# Fitting a nanobody to the strands of a DUF6941 protein

How do you grip a surface that mixes bare backbone, greasy side chains and charge? This site, on a DUF6941 family protein from Streptomycetaceae, consists largely of strands, with backbone groups that need hydrogen-bond partners and hydrophobic patches that need cover.

Target: MRASMMLCDSAESISDGKLNIYGAGWSVVSSPTPPCSVVIKLEVPWTMRNVPLRLALDLVDADGRKLGGVTGENDGVNPVPTAVPGVPLDSSLVVPVPSFPLAPGRYAWQLEINTEVPDGGYLGFTVR

Starting nanobody: QVQLVESGGGLVQAGGSLRLSCAASGSVSGIVRMGWYRQAPGKQRELVAVIRSGGSTNYADSVEGRSTISSDNAKNTVYLQLSSLKPEDTAVYYCNANVFVLSDDRDAERYWGQGTQVTVSS

Co-folded model of the target and the binder:
Amino acid sequence: MRASMMLCDSAESISDGKLNIYGAGWSVVSSPTPPCSVVIKLEVPWTMRNVPLRLALDLVDADGRKLGGVTGENDGVNPVPTAVPGVPLDSSLVVPVPSFPLAPGRYAWQLEINTEVPDGGYLGFTVR
Amino acid sequence: QVQLVESGGGLVQAGGSLRLSCAASGSVSGIVRMGWYRQAPGKQRELVAVIRSGGSTNYADSVEGRSTISSDNAKNTVYLQLSSLKPEDTAVYYCNANVFVLSDDRDAERYWGQGTQVTVSS
Repeated sequence: MRASMMLCDSAESISDGKLNIYGAGWSVVSSPTPPCSVVIKLEVPWTMRNVPLRLALDLVDADGRKLGGVTGENDGVNPVPTAVPGVPLDSSLVVPVPSFPLAPGRYAWQLEINTEVPDGGYLGFTVR
Repeated sequence: QVQLVESGGGLVQAGGSLRLSCAASGSVSGIVRMGWYRQAPGKQRELVAVIRSGGSTNYADSVEGRSTISSDNAKNTVYLQLSSLKPEDTAVYYCNANVFVLSDDRDAERYWGQGTQVTVSS
């Protein structure tokens, strides 16, 4: 399973699992961090199309210590209905994150799916 | 911390409709997902419907076509409209929220309401 992750100012789901993404492309912020979103696109193997997905998105510091997070269980990511048998499924998520204080340093959003970190399941950023 | 309060349950005849409400309070800015679950006597709790902060929704097969989940963000309230109700829809309906928290305690990332009874008579 692969993931692509991006920070943005905001995002919204539209039809067929597509997203509108606003103000993306940054990885350096000041404290307190602005309200923002983590956008996640999953590529789900066809063989996993009926496997329940449990997601955990954790904020970790440079030492790997979890500072915060959010989970989704048993209602995880639903693939879009335009699926083609044998072709990996696309699934997109928007995770809003409120403003909060962080000390200057390096941080990351770490994604786990069914307790495993997929390829692309890390999204680093810097607080100045 | 988030608190969830359900309302709108009650007794209804088969074929009828109900609108359930779940009002969220407390640290609501971190809510990323709200959902409705139900539990009939002697059965496991099952998902009914979910709405995510980005606007996407999902429904259990058992209620698809007969339910609508929606939100009023100004009131931090999520609604479940149930129609064409059947006796098998009789259950306690629970509201649930997934919340981003600045804590290493994974149990603080999910909250439940106390539940509201829905009873569908023939």

All structures and binding changes here come from computation, and none from the lab. Numbering is sequential along each chain rather than by antibody convention, and residues are the binder's unless marked as the target's. Each round modifies the reference, the best design so far.

## Round 1: R52T and S53M

In CDR2, R52 grazes target D75 and G76, while S53 rests on target P96. Do R52T and S53M make the binder stick better?

Prediction: Yes, binding improves, and this becomes the reference. T52 hydrogen-bonds to the backbone of target V94, M53 keeps the proline contact, and R33 gains target G72 and E73. Shortening residue 52 may let the loop settle closer, though neither substitution is tested alone.

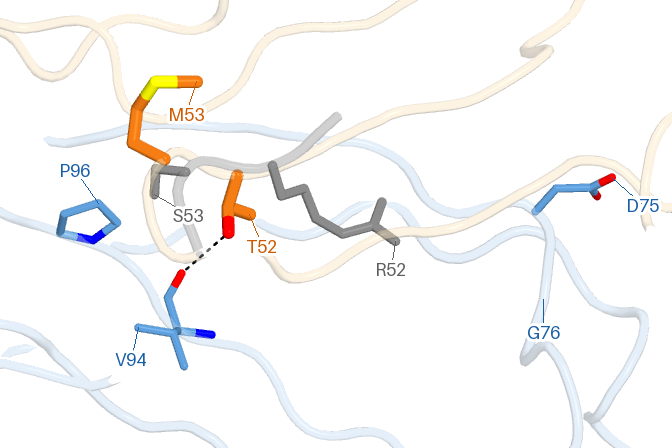
R52T and S53M near target D75, G76, V94 and P96, with old side chains gray, new ones orange and target residues blue. The close-ups each come from a single predicted structure, whose polar contacts are dashed; the text goes by what most predictions agree on, which may be fewer bonds.

## Round 2: Y59G and F100Y

Y59 in CDR2 touches target N78. F100 in CDR3 nestles against target G68, G69, P98, F100 and W109. Do Y59G and F100Y strengthen binding?

Prediction: No, binding gets much weaker. The model cannot place the binder reliably. Tyrosine may bury an unpaired hydroxyl, and glycine may loosen the backbone.

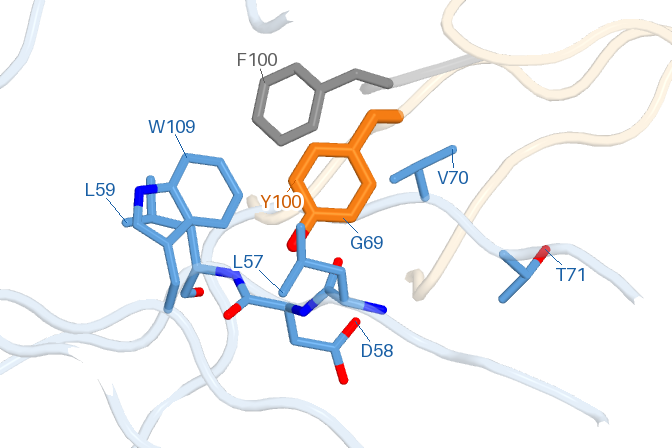
F100Y overlaid on the earlier pose, near target G69, V70 and W109.

## Round 3: G55P and N58D

In CDR2, G55 brushes target S13, while N58 touches target N74 and hydrogen-bonds to target D75, G76 and N78. Do G55P and N58D reduce the binder's hold?

Prediction: Yes, the hold is greatly reduced. No trustworthy complex emerges. Aspartate could repel target D75, and proline could distort the turn.

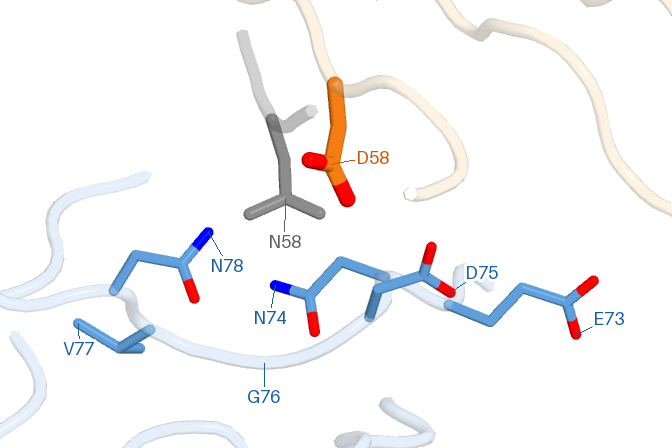
N58D beside target N74, D75, G76 and N78.

## Round 4: V50L and T52I

V50 in CDR2 skims target E73 and N74, and T52 bonds to the backbone of target V94. Are V50L and T52I likely to hurt the interaction?

Prediction: Yes, badly. The binding mode becomes uncertain. Isoleucine lacks threonine's hydroxyl, and both substitutions add bulk where room may be scarce.

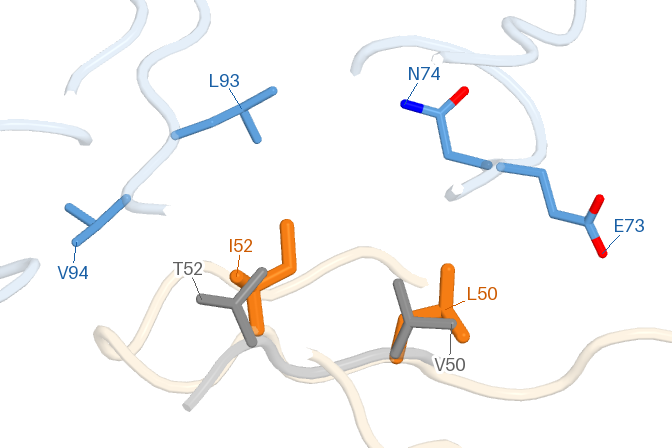
V50L and T52I near target E73, N74, L93 and V94.

## Round 5: F100S and S103T

F100 fills its hydrophobic patch, while S103, also in CDR3, pairs backbones with target L67. Do F100S and S103T bring stronger binding than the reference?

Prediction: No, binding weakens sharply. No dependable pose remains. Threonine could still pair through its backbone, so the missing ring is the likelier cause.

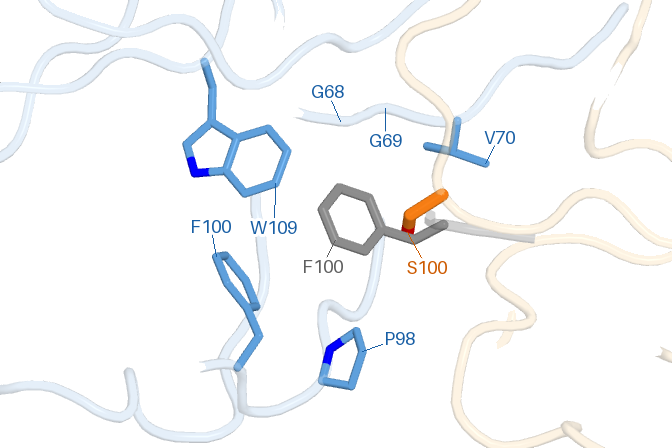
F100S overlaid on the earlier pose, near target G69, P98, F100 and W109.

## Round 6: G54L and E109D

G54 in CDR2 pairs backbones with target S13. E109 in CDR3 forms a salt bridge with target K66 but sits near acidic target D58. How do G54L and E109D compare with the reference?

Prediction: They probably underperform it by far. L54 reaches target L19, L93 and V94, and D109 bonds to target T71, but the salt bridge and T52's backbone contact disappear. Leucine may wedge the loop out of position.

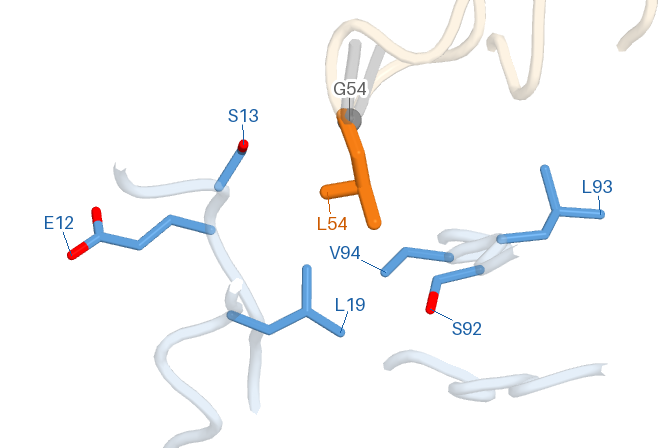
G54L near target S13, L19, L93 and V94, with the old binder overlaid on the new pose.

## Round 7: M53S and N58S

M53 leans on target P96, and N58 bonds to target D75, G76 and N78. Do M53S and N58S help the binder stick?

Prediction: Yes, binding improves, giving a new reference. The restored S53 bonds to the backbone of target V94, T52 switches to that of target S92, and S58 keeps the bond to target D75. Small hydroxyl-bearing residues seem to fit these backbones well.

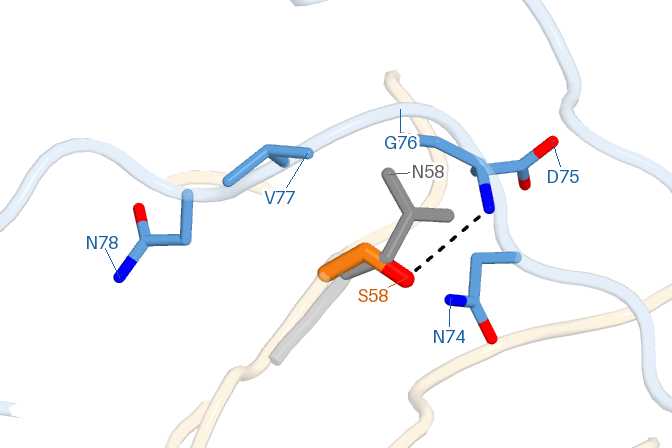
N58S near target N74, D75 and N78, with the old binder overlaid on the new pose.

## Round 8: Y59K and E109L

Y59 touches target N78, while E109 bridges to target K66 and now hydrogen-bonds to target T71. Do Y59K and E109L strengthen binding?

Prediction: No, binding gets far weaker. K59 still reaches target N78, but L109 finds no lasting partner. Losing the polar group at 109 plausibly matters more.

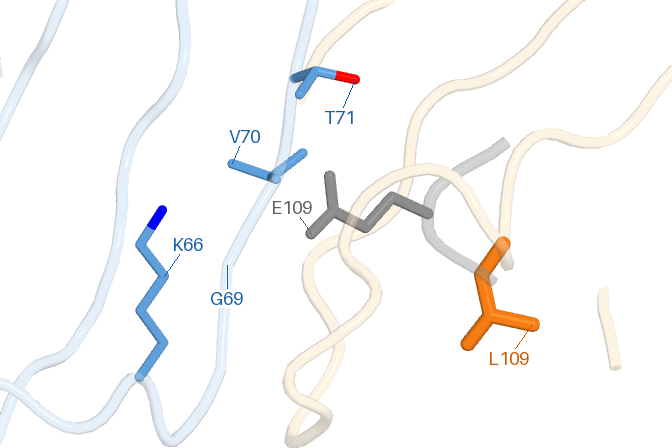
E109L near target K66, G69, V70 and T71.

## Round 9: R33Y and E109N

R33 in CDR1 contacts target G72 and E73. E109 engages target K66 and T71, close to target D58. Do R33Y and E109N loosen the hold?

Prediction: No, the hold becomes firmer, and both substitutions enter the reference. Y33 covers target T71, G72 and L93, and N109 retains a bond to target T71. R106 and R110 gain salt bridges to target E112 and E73, respectively. Aromatic packing and relief from repulsion may both contribute.

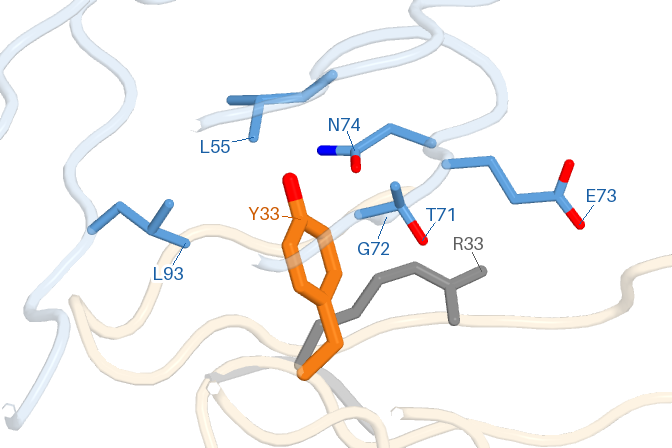
R33Y among target T71, G72, E73 and L93.

## Round 10: S53P and S56I

In CDR2, S53 bonds to the backbone of target V94, and S56 to target S91. Will S53P and S56I harm the interaction?

Prediction: Yes, probably severely. The model settles on no convincing arrangement. Both hydroxyls vanish, and proline may also bend the loop.

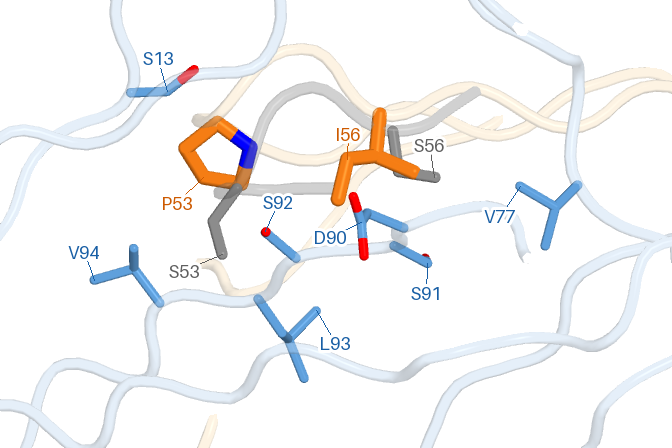
S53P and S56I overlaid on the earlier pose, near target S91, S92 and V94.

## Round 11: V50I and S58A

V50 lightly touches target E73 and N74, while S58 bonds to the backbone of target D75. Do V50I and S58A yield stronger binding?

Prediction: No, binding weakens greatly. Both new residues touch target N74, but the bond to target D75 goes, as does T57's backbone pairing with target N78. Packing apparently cannot replace these polar links.

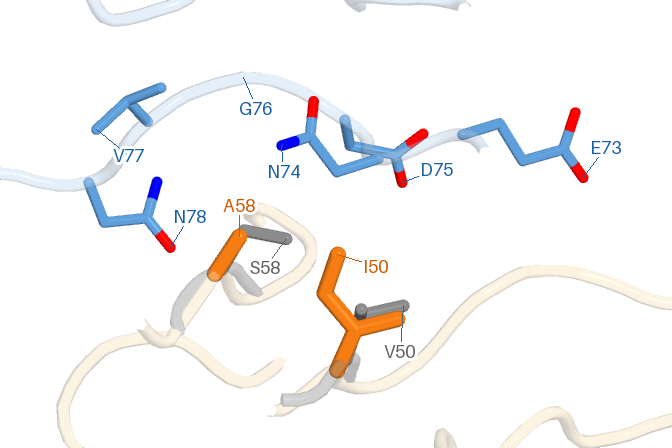
V50I and S58A near target E73, N74, D75 and N78.

## Round 12: T57N and F100Q

T57 in CDR2 hydrogen-bonds to target N78, and F100's patch now includes target V95 and V97. How does the binder fare with T57N and F100Q?

Prediction: It probably falls far below the reference. The pose changes, N57 loses steady contact, and Q100 moves to target G72, E73 and V95. An amide seems a poor stand-in for the ring.

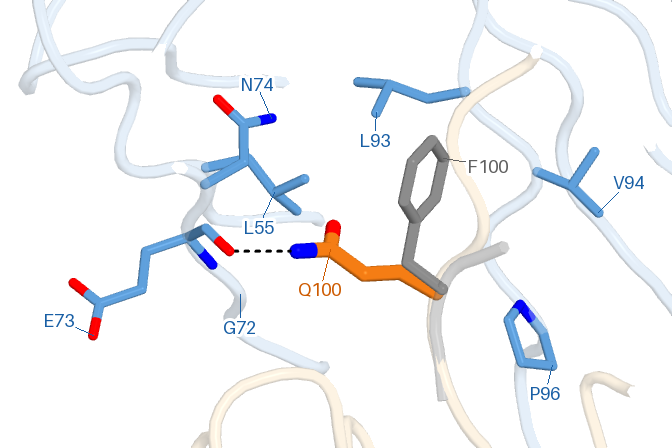
F100Q near target G72, E73 and V94, with the old binder overlaid on the new pose.

## Round 13: V32F and F100A

V32 in CDR1 sits against target V70, L93 and V95, while F100 covers the neighboring patch. Do V32F and F100A make the binder stick better?

Prediction: No, binding is much worse. The binder's placement is unreliable. Alanine probably leaves a gap, while F32 may crowd its surroundings.

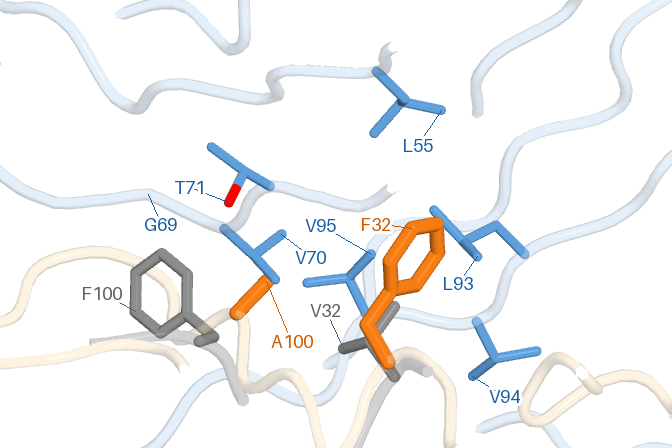
V32F and F100A overlaid on the earlier pose, near target V70, L93 and V95.

## Round 14: T52L and G54V

T52 bonds to the backbone of target S92, and G54 to target S13. Do T52L and G54V strengthen binding?

Prediction: No, it gets much weaker. V54 adds packing on target L19, L93 and V94, but L52 loses threonine's hydrogen bond and Y33 leaves target T71 and L93. The added bulk may unseat neighboring residues.

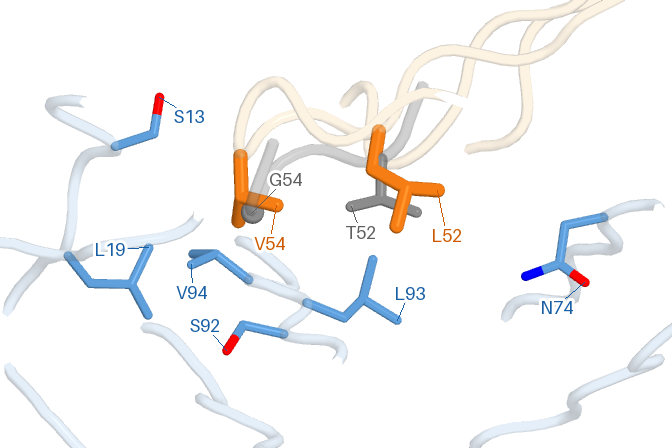
T52L and G54V near target S13, L19, S92 and L93.

## Round 15: T52E and F100W

T52 lies along target S92 and L93, and F100 packs beside target P98 and W109. Do T52E and F100W reduce the hold?

Prediction: Yes, drastically. No credible pose is found. Glutamate may bury a charge, and tryptophan may be too large.

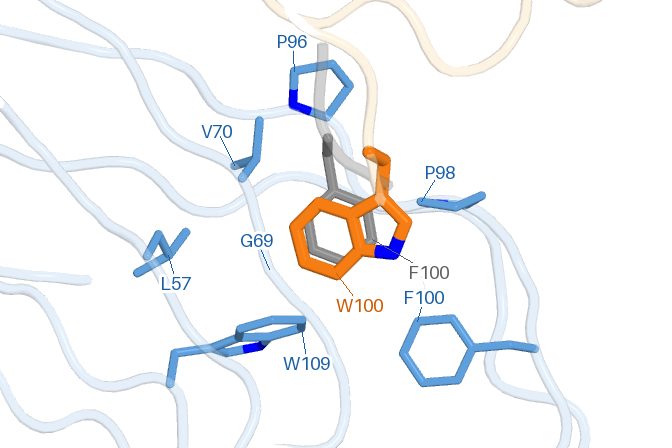
F100W near target G69, P98, F100 and W109.

## Round 16: Y59L and D104Q

Y59 rests on target N78, and D104 in CDR3 on target K66. Are Y59L and D104Q likely to hurt the interaction?

Prediction: No, it probably stays about the same, and the reference stands. L59 makes only glancing contact, while Q104 adds a bond to the backbone of target K66. Either both positions are tolerant or their effects cancel.

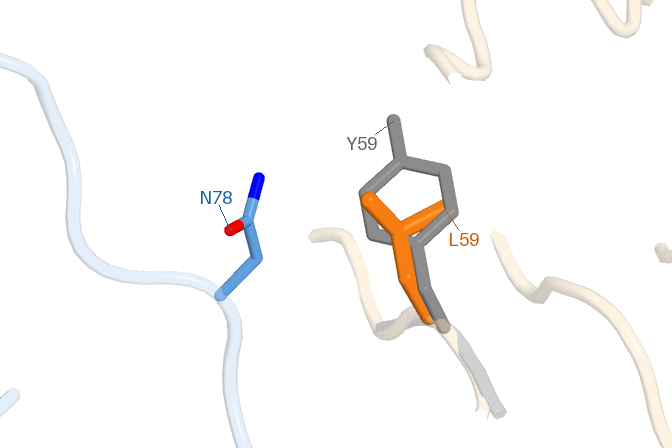
Y59L beside target N78.

## Round 17: S53D and G54L

S53 bonds to the backbone of target V94, and G54 to target S13. Do S53D and G54L bind more strongly than the reference?

Prediction: No, binding weakens steeply. D53 hardly reaches the target. L54 packs widely, but T52's hydrogen bond and Y33's contacts with target T71 and L93 go, again suggesting that bulk at 54 displaces its neighbors.

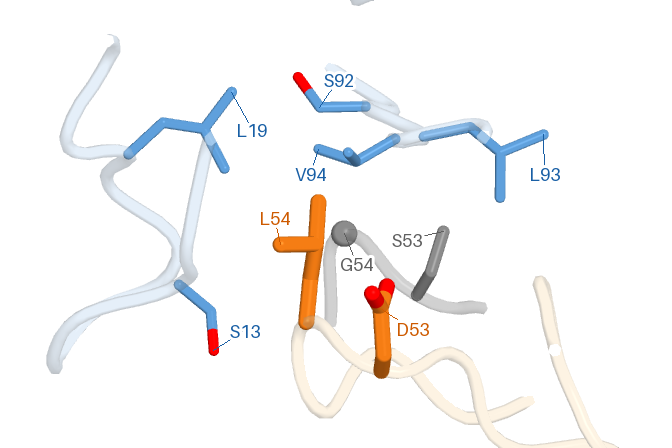
S53D and G54L near target S13, L19, L93 and V94.

## Round 18: S53D and S58Y

S53 and S58 bond to the backbones of target V94 and D75, respectively. How do S53D and S58Y measure up?

Prediction: They probably underperform the reference by a wide margin. The complex cannot be modelled with confidence. Aspartate cannot donate serine's hydrogen bond, and tyrosine may not fit.

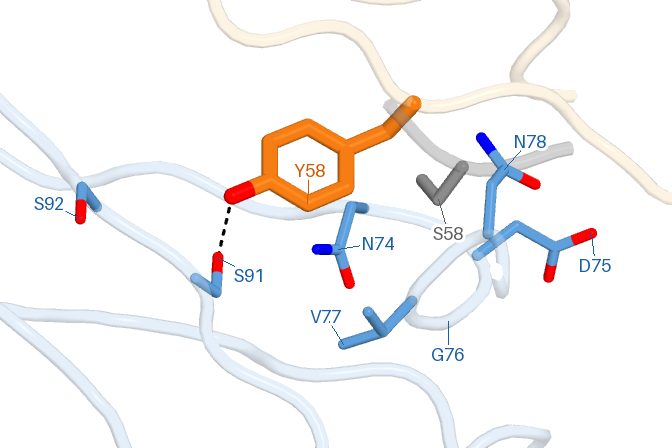
S58Y near target N74, D75, N78 and S91.

## What this target wants

The best design comes from round 9 and carries R33Y, R52T, N58S and E109N. It is predicted to bind far better than the start, with a confidently modelled interface.

Final nanobody: QVQLVESGGGLVQAGGSLRLSCAASGSVSGIVYMGWYRQAPGKQRELVAVITSGGSTSYADSVEGRSTISSDNAKNTVYLQLSSLKPEDTAVYYCNANVFVLSDDRDANRYWGQGTQVTVSS

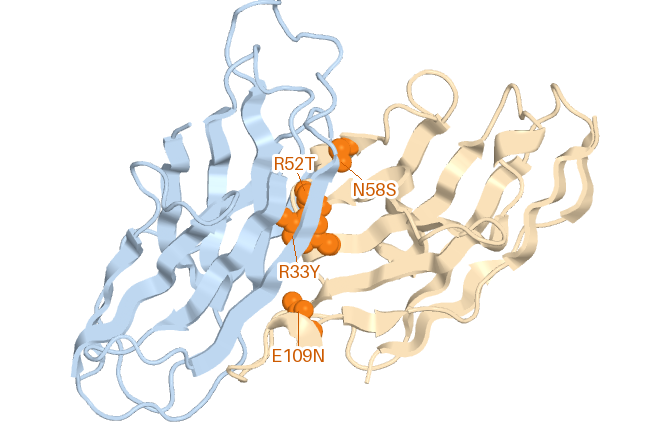
The final complex, with the target pale blue, the binder pale orange and side chains that differ from the start as orange spheres.

Because substitutions come in pairs, individual preferences remain inferences. The predictions favor a hydrophobic center, with F100 against target V95, V97, P98 and W109, and V32 and Y33 around target L93. Alongside it, V101 and S103 pair backbones with target G69 and L67.

In CDR2, they favor small polar residues (T52, S53, S56, T57 and S58) for hydrogen bonding, with glycine at 54. Near the target's acids, they favor neutral N109 bonding to target T71, and R106 and R110 supplying salt bridges. Positions 59 and 104 appear more forgiving.

The predictions argue against replacing F100, enlarging residues 50 or 54, swapping T52 for a greasy side chain, or putting proline or acids into CDR2, even where a substitution adds contacts.